User: The target is a response regulatory domain-containing protein from Pseudomonadota, and the site is a patch of its helices and neighbouring loops. The binder is a nanobody, with each chain numbered sequentially rather than by an antibody scheme.

Target: MNKPLLLIVDDDALMVDLVSSIGEDAGFDICQTTNSEAFQQAWLTNPPRAIIMDIVMPGMDGMALLLWLSEQNCTTPIILMSGYAGKYLGLAEKLGTATGENIIGTLDKPFNIDKLEVLLEKALQVSES

Starting binder: QVQLQQSGGGLVQAGGSLRLSCAASGRTDLIGSVGWFRQAPGKEREFVGGINWVEDTTTYADSVRGRFTISRDDAKATVYLQMNSLKPEDTAVYYCATAYSFTDISNPSLYRIWGQGTQVTVSS

How do they meet?

Reply: Every complex here is modelled, so structures and binding outcomes are predictions, not measurements. The binder's CDR1 rests on the target's helical K94 and L95, and CDR2 on K87 and Y88. CDR3 spans target loop residues around D61 and helical residues including M63, L67 and Y88.

User: Binder L30 lies against target K94 and L95. Binder F102 sits among target I55, V56, D61, M63 and Y88, and binder T103 hydrogen-bonds to target D61 and the G59 backbone. Is L30I/F102E/T103L predicted to strengthen or weaken binding?

Reply: Predicted to weaken it. The design finds no reliable placement. A carboxylate among hydrophobic residues and beside target D61 is a plausible cause, as is losing the threonine hydroxyl.

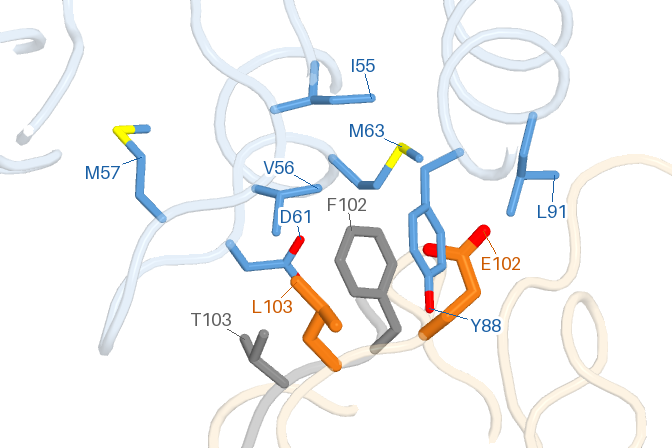
F102E and T103L near target V56, D61, M63 and Y88, with old side chains gray, new ones orange and target residues blue. The close-ups each come from a single predicted structure, whose polar contacts are dashed; a bond that most other predictions lack is treated as absent in the text.

User: Binder Y100 leans on target L67 and L95, and binder D104 grazes target G59. Rate Y100R/F102Q/D104T, which also replaces the phenylalanine.

Reply: Harmful, most likely, with no convincing complex predicted. Two aromatic rings give way to polar side chains, which probably cover this hydrophobic surface poorly.

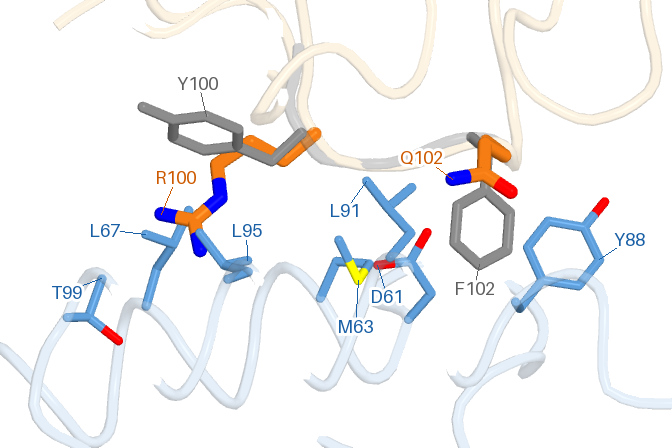
F102Q and Y100R, laid onto the earlier design's pose, near target M63, L67, Y88 and L95.

User: Binder E55 forms a salt bridge with target K87, and both touches and hydrogen-bonds to Y88. Is E55L likely to hurt the interaction?

Reply: No, predicted binding stays about the same. The leucine meets target Y84 and Y88, and binder Y100 gains contact with target M63, so nonpolar packing may offset the lost polar bonds. The starting design remains the incumbent, the best so far.

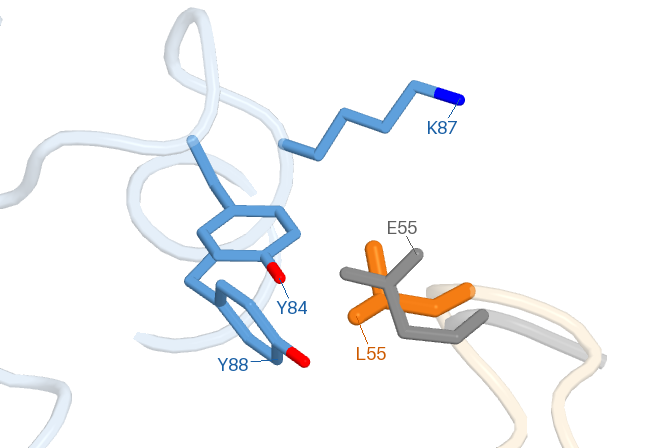
E55L beside target Y84, K87 and Y88.

User: Binder N52 only brushes target Y88, while binder T103 bonds to target G59 and D61. Tell me whether N52D/T103S affects binding.

Reply: It seems to: predicted binding weakens. No dependable pose emerges, so contacts cannot explain why such modest substitutions do harm.

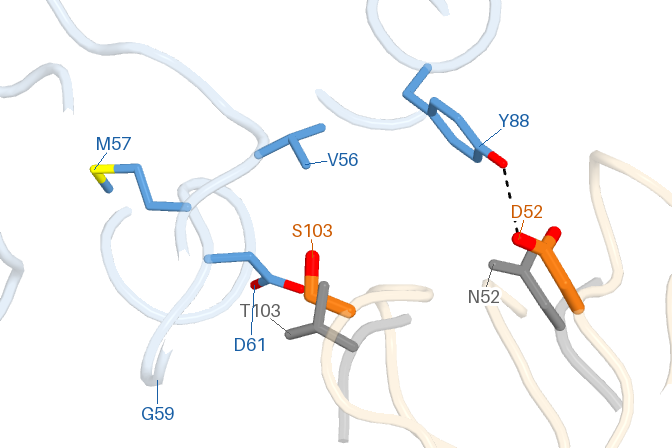
T103S and N52D with target M57, G59, D61 and Y88.

User: Does L30G/Y100R/F102I favour binding or disfavour it? The old leucine and tyrosine share target L95, and the phenylalanine reaches target I55 and V56.

Reply: Disfavours it, by prediction, and the binder's position becomes uncertain. All three substitutions remove hydrophobic surface, a likely cost that cannot be pinned on any one.

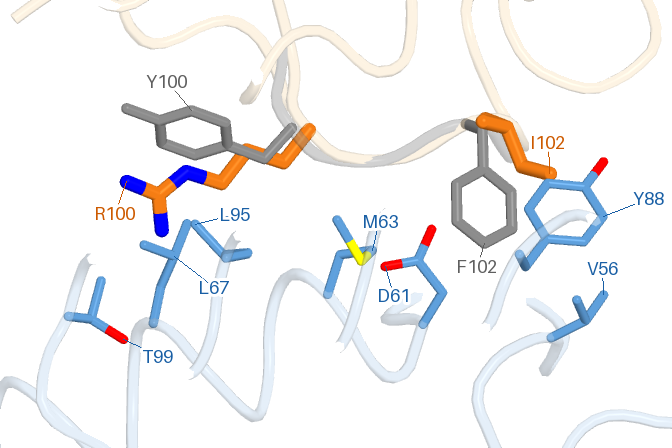
F102I and Y100R, laid onto the earlier design's pose, near target V56, M63, L67 and L95.

User: Binder D29 skims target L91 and K94. Is D29S/F102V/T103S, which also alters two partners of target D61, expected to strengthen or weaken binding?

Reply: Expected to weaken it. There is no trustworthy pose to inspect, but valine may be too short to fill the phenylalanine's space.

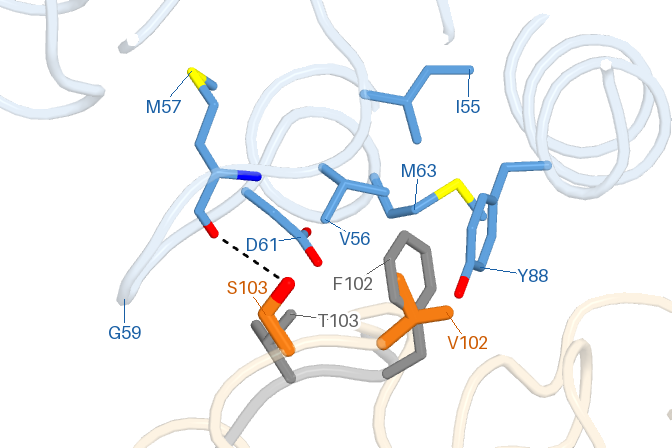
F102V and T103S among target I55, V56, D61, M63 and Y88.

User: Binder G32 lightly touches target L91, and binder S101 hydrogen-bonds to target D61. Rate G32R/Y100L/S101L, which also takes the tyrosine off target L67 and L95.

Reply: Harmful, most likely, and the modelled binder has no settled position. Arginine and leucine may crowd the spaces that glycine and serine occupy, and the missing ring could matter too.

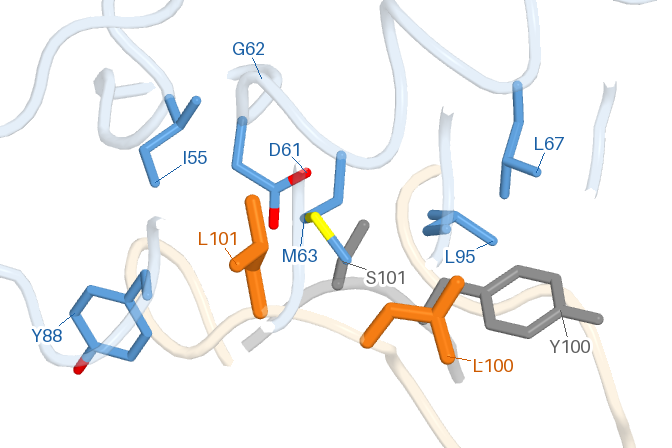
S101L and Y100L near target D61, M63, L67 and L95.

User: Is E55L/T103S likely to hurt? The glutamate engages target K87 and Y88, and the threonine target G59 and D61.

Reply: No, it is predicted to help, and this design becomes the incumbent. Binder L55 lies against target Y84 and Y88. Binder S103 hydrogen-bonds to the target's M57 backbone, rests on D61 and bonds to it through its own backbone. Binder R112 loses its packing against target L67. Since E55L alone is neutral, serine appears to supply the gain, perhaps by fitting the target loop better. That may depend on having L55, because N52D/T103S fares worse.

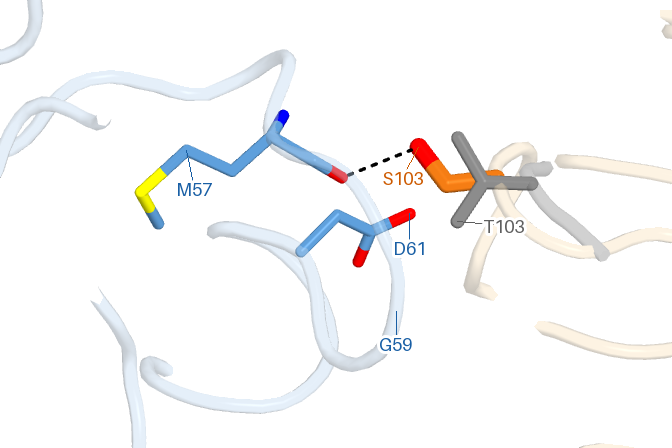
T103S beside target M57, G59 and D61.

User: In this incumbent, binder N52 hydrogen-bonds to target Y88. Tell me whether N52D affects binding.

Reply: It doesn't appear to in the prediction, so it is not kept. Aspartate preserves the bond and adds packing against target Y88. Either side chain can accept a hydrogen bond from tyrosine, which may explain the tie.

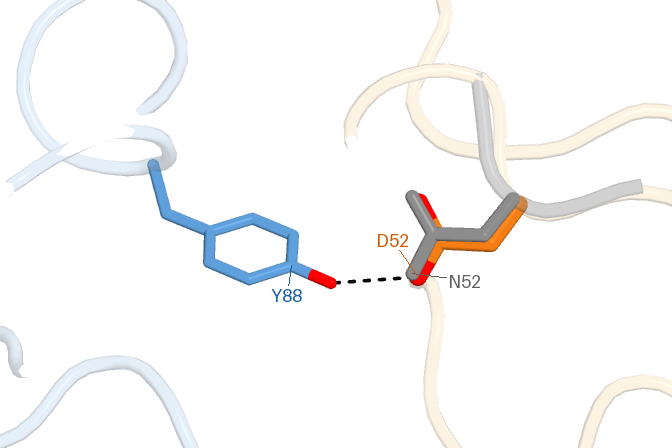
N52D beside target Y88.

User: Binder W53 and D56 have no consistent target contact. Does N52D/W53T/D56G, changing them along with that partner of target Y88, favour binding or disfavour it?

Reply: Favours it, as modelled, and all three substitutions enter the incumbent. Binder D52 bonds to and presses against target Y88, while binder T53 and G56 make no steady contact. As N52D alone is neutral, one or both neighbours seem to matter, possibly by reshaping CDR2. The contacts do not show how.

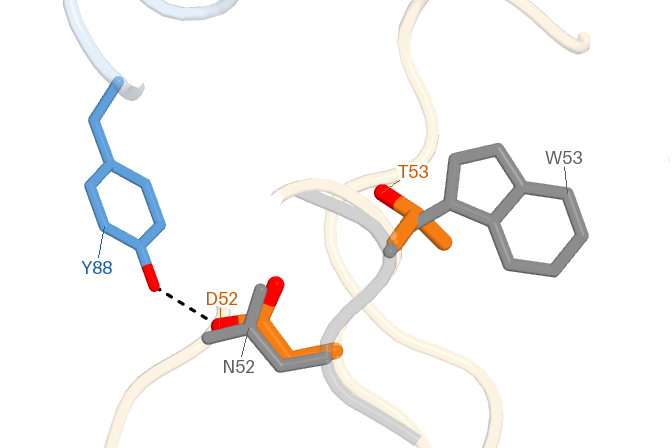
N52D and W53T with target Y88.

User: Binder D29 skirts target L91 and K94, binder Y100 covers target L67 and L95, and binder R112 forms a salt bridge with target E71. Is D29I/Y100L/R112N predicted to strengthen or weaken binding?

Reply: Predicted to weaken it greatly, leaving no credible pose. Leucine may fail to span the two target leucines, and asparagine cannot form the salt bridge, but the effects are not separable.

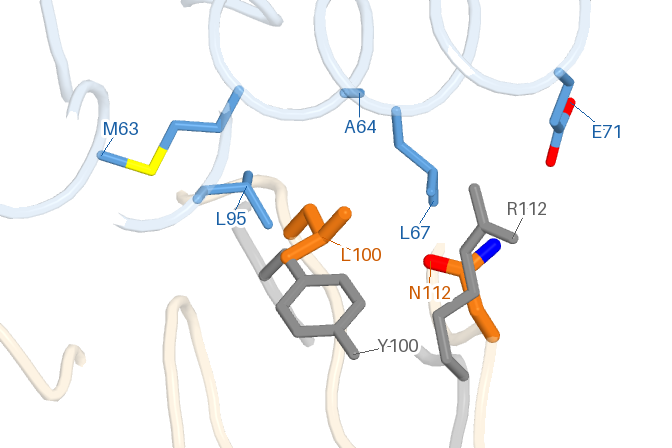
Y100L and R112N near target L67, E71 and L95.

User: Binder S101 hydrogen-bonds to target D61. Rate S101T.

Reply: Beneficial, most likely, and it joins the incumbent. The modelled threonine nestles against target D61, M63 and A64. The serine's hydrogen bond disappears, as does the salt bridge from binder R112 to target E71. The added methyl group probably fills a small gap, with packing that outweighs those losses.

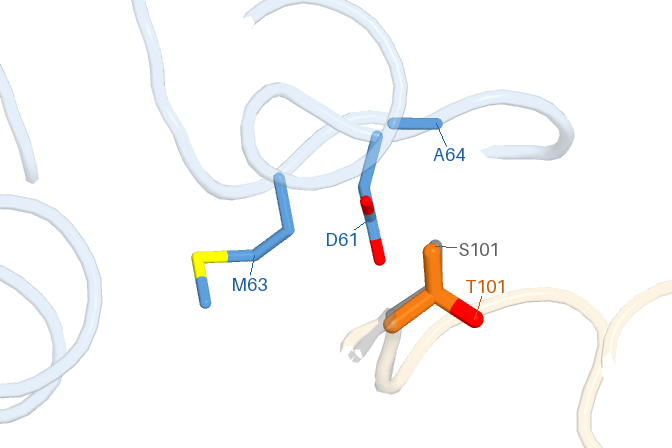
S101T against target D61, M63 and A64.

User: Binder D52 bonds to target Y88, and binder L55 now touches target Y84, K87 and Y88. Is D52M/L55W likely to hurt?

Reply: Yes, it is predicted to hurt badly, and the binder cannot be placed with confidence. Methionine gives up a good hydrogen-bond acceptor, and tryptophan may be too bulky beside the two target tyrosines.

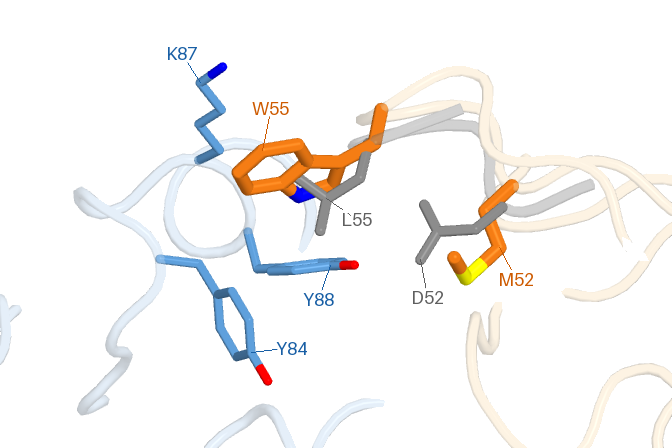
L55W and D52M near target Y84, K87 and Y88.

User: Binder G32 just reaches target L91, and binder D104 now rests on target G59. Tell me whether G32D/D104T affects binding.

Reply: It seems to: computed binding weakens sharply, with no reliable complex. Both designs replacing G32 fare worse, suggesting little room there, though neither isolates it. The same caution applies to D104T.

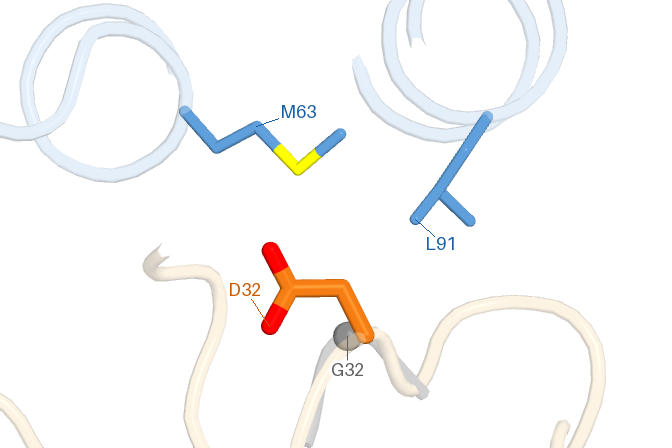
G32D near target M63 and L91.

User: Does D52L/Y100F favour binding or disfavour it? The aspartate bonds to target Y88, and the tyrosine lies across target L67 and L95.

Reply: Strongly disfavours it, by prediction, and no clear pose remains. Leucine cannot hydrogen-bond to target Y88, which makes it a natural suspect, although the binder tyrosine's hydroxyl may also count.

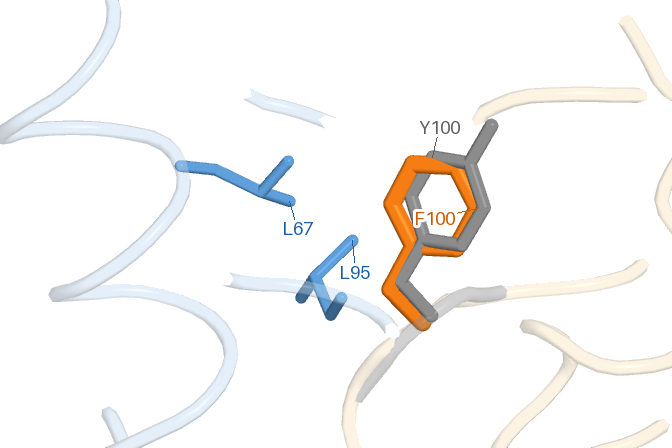
Y100F beside target L67 and L95.

User: Binder D52 both packs against and bonds to target Y88. Is reverting it with D52N predicted to strengthen or weaken binding?

Reply: Predicted to weaken it. Asparagine keeps the hydrogen bond but loses the packing, and binder D104 comes off target G59. Aspartate therefore seems useful here despite its earlier neutrality, perhaps because the binder loops around it have changed.

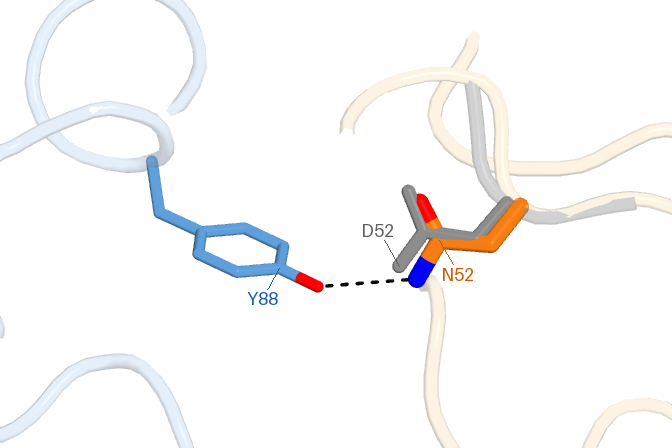
D52N beside target Y88.

User: Binder I31 grazes target L91, binder L55 meets target Y84, K87 and Y88, and binder F102 occupies the patch from target I55 and V56 to M63 and Y88. Rate I31V/L55Q/F102I.

Reply: Very harmful, most likely. In the model, binder V31 still grazes target L91, and binder Q55 touches and hydrogen-bonds to target Y88 but leaves Y84 and K87. Binder I102 retains target M63, Y88 and the backbone bond to D61, yet misses I55 and V56.

Nearby, binder T101, S103 and D104 lose target M57, M63 and G59 between them, although binder L30 gains target A98. This suggests that the ring helps seat CDR3, but the glutamine may share the blame.

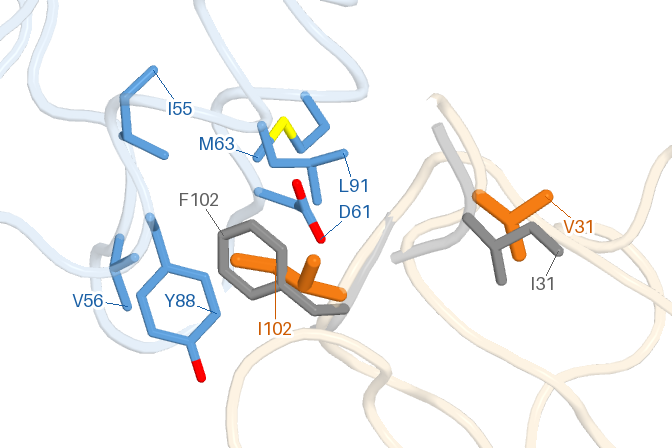
F102I and I31V with target I55, V56, M63, Y88 and L91.

User: Binder L30 now rests only on target K94, binder P108 has no steady contact, and binder R112 scarcely reaches target L67 and E71. Is L30I/P108R/R112V likely to hurt?

Reply: No, it is expected to help, and this design becomes the incumbent. Binder I30 touches both target K94 and L95. Binder R108 and V112 make no lasting contact, and binder D104 loses target G59. Isoleucine's branching may suit the helix better, though indirect effects of the other substitutions are also possible.

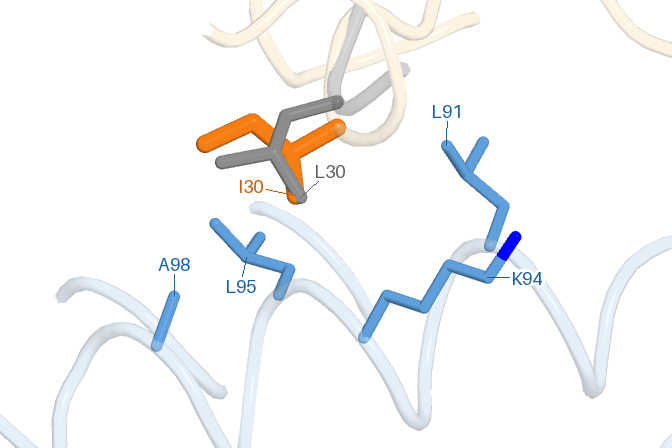
L30I near target L91, K94, L95 and A98.

User: Which design is best overall?

Reply: The present incumbent, carrying L30I/N52D/W53T/E55L/D56G/S101T/T103S/P108R/R112V. It is predicted to bind far better than the start, with moderate confidence in its modelled interface.

Final binder: QVQLQQSGGGLVQAGGSLRLSCAASGRTDIIGSVGWFRQAPGKEREFVGGIDTVLGTTTYADSVRGRFTISRDDAKATVYLQMNSLKPEDTAVYYCATAYTFSDISNRSLYVIWGQGTQVTVSS

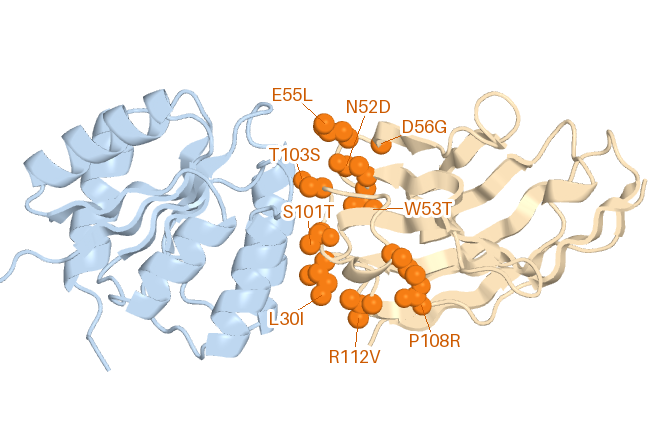
The whole final complex, with the target pale blue, the binder pale orange and side chains that differ from the start as orange spheres.

User: What does this target want from a binder?

Reply: The predictions favour an aromatic CDR3, with binder F102 among target I55, V56, M63 and Y88, and binder Y100 across target L67 and L95. Every design replacing either fares worse, although always alongside other substitutions. Around target D61, they favour small hydroxyl-bearing binder residues: threonine at 101 and, when L55 is present, serine at 103.

In CDR2, they favour surrounding target Y88 with binder V54, L55 and a hydrogen-bonding D52, whose advantage appears in a design also carrying T53 and G56. In CDR1, the best design lays binder D29 against target K94 and a branched hydrophobic residue, I30, against target K94 and L95.

The predictions argue against polar or smaller replacements for the two rings, hydrophobic residues at binder 52, and probably added bulk at binder 32 or large side chains at 55 and 101. These warnings come from combined substitutions. Neither starting salt bridge survives, so close packing with well-placed hydrogen bonds appears to matter more here than pairing charges.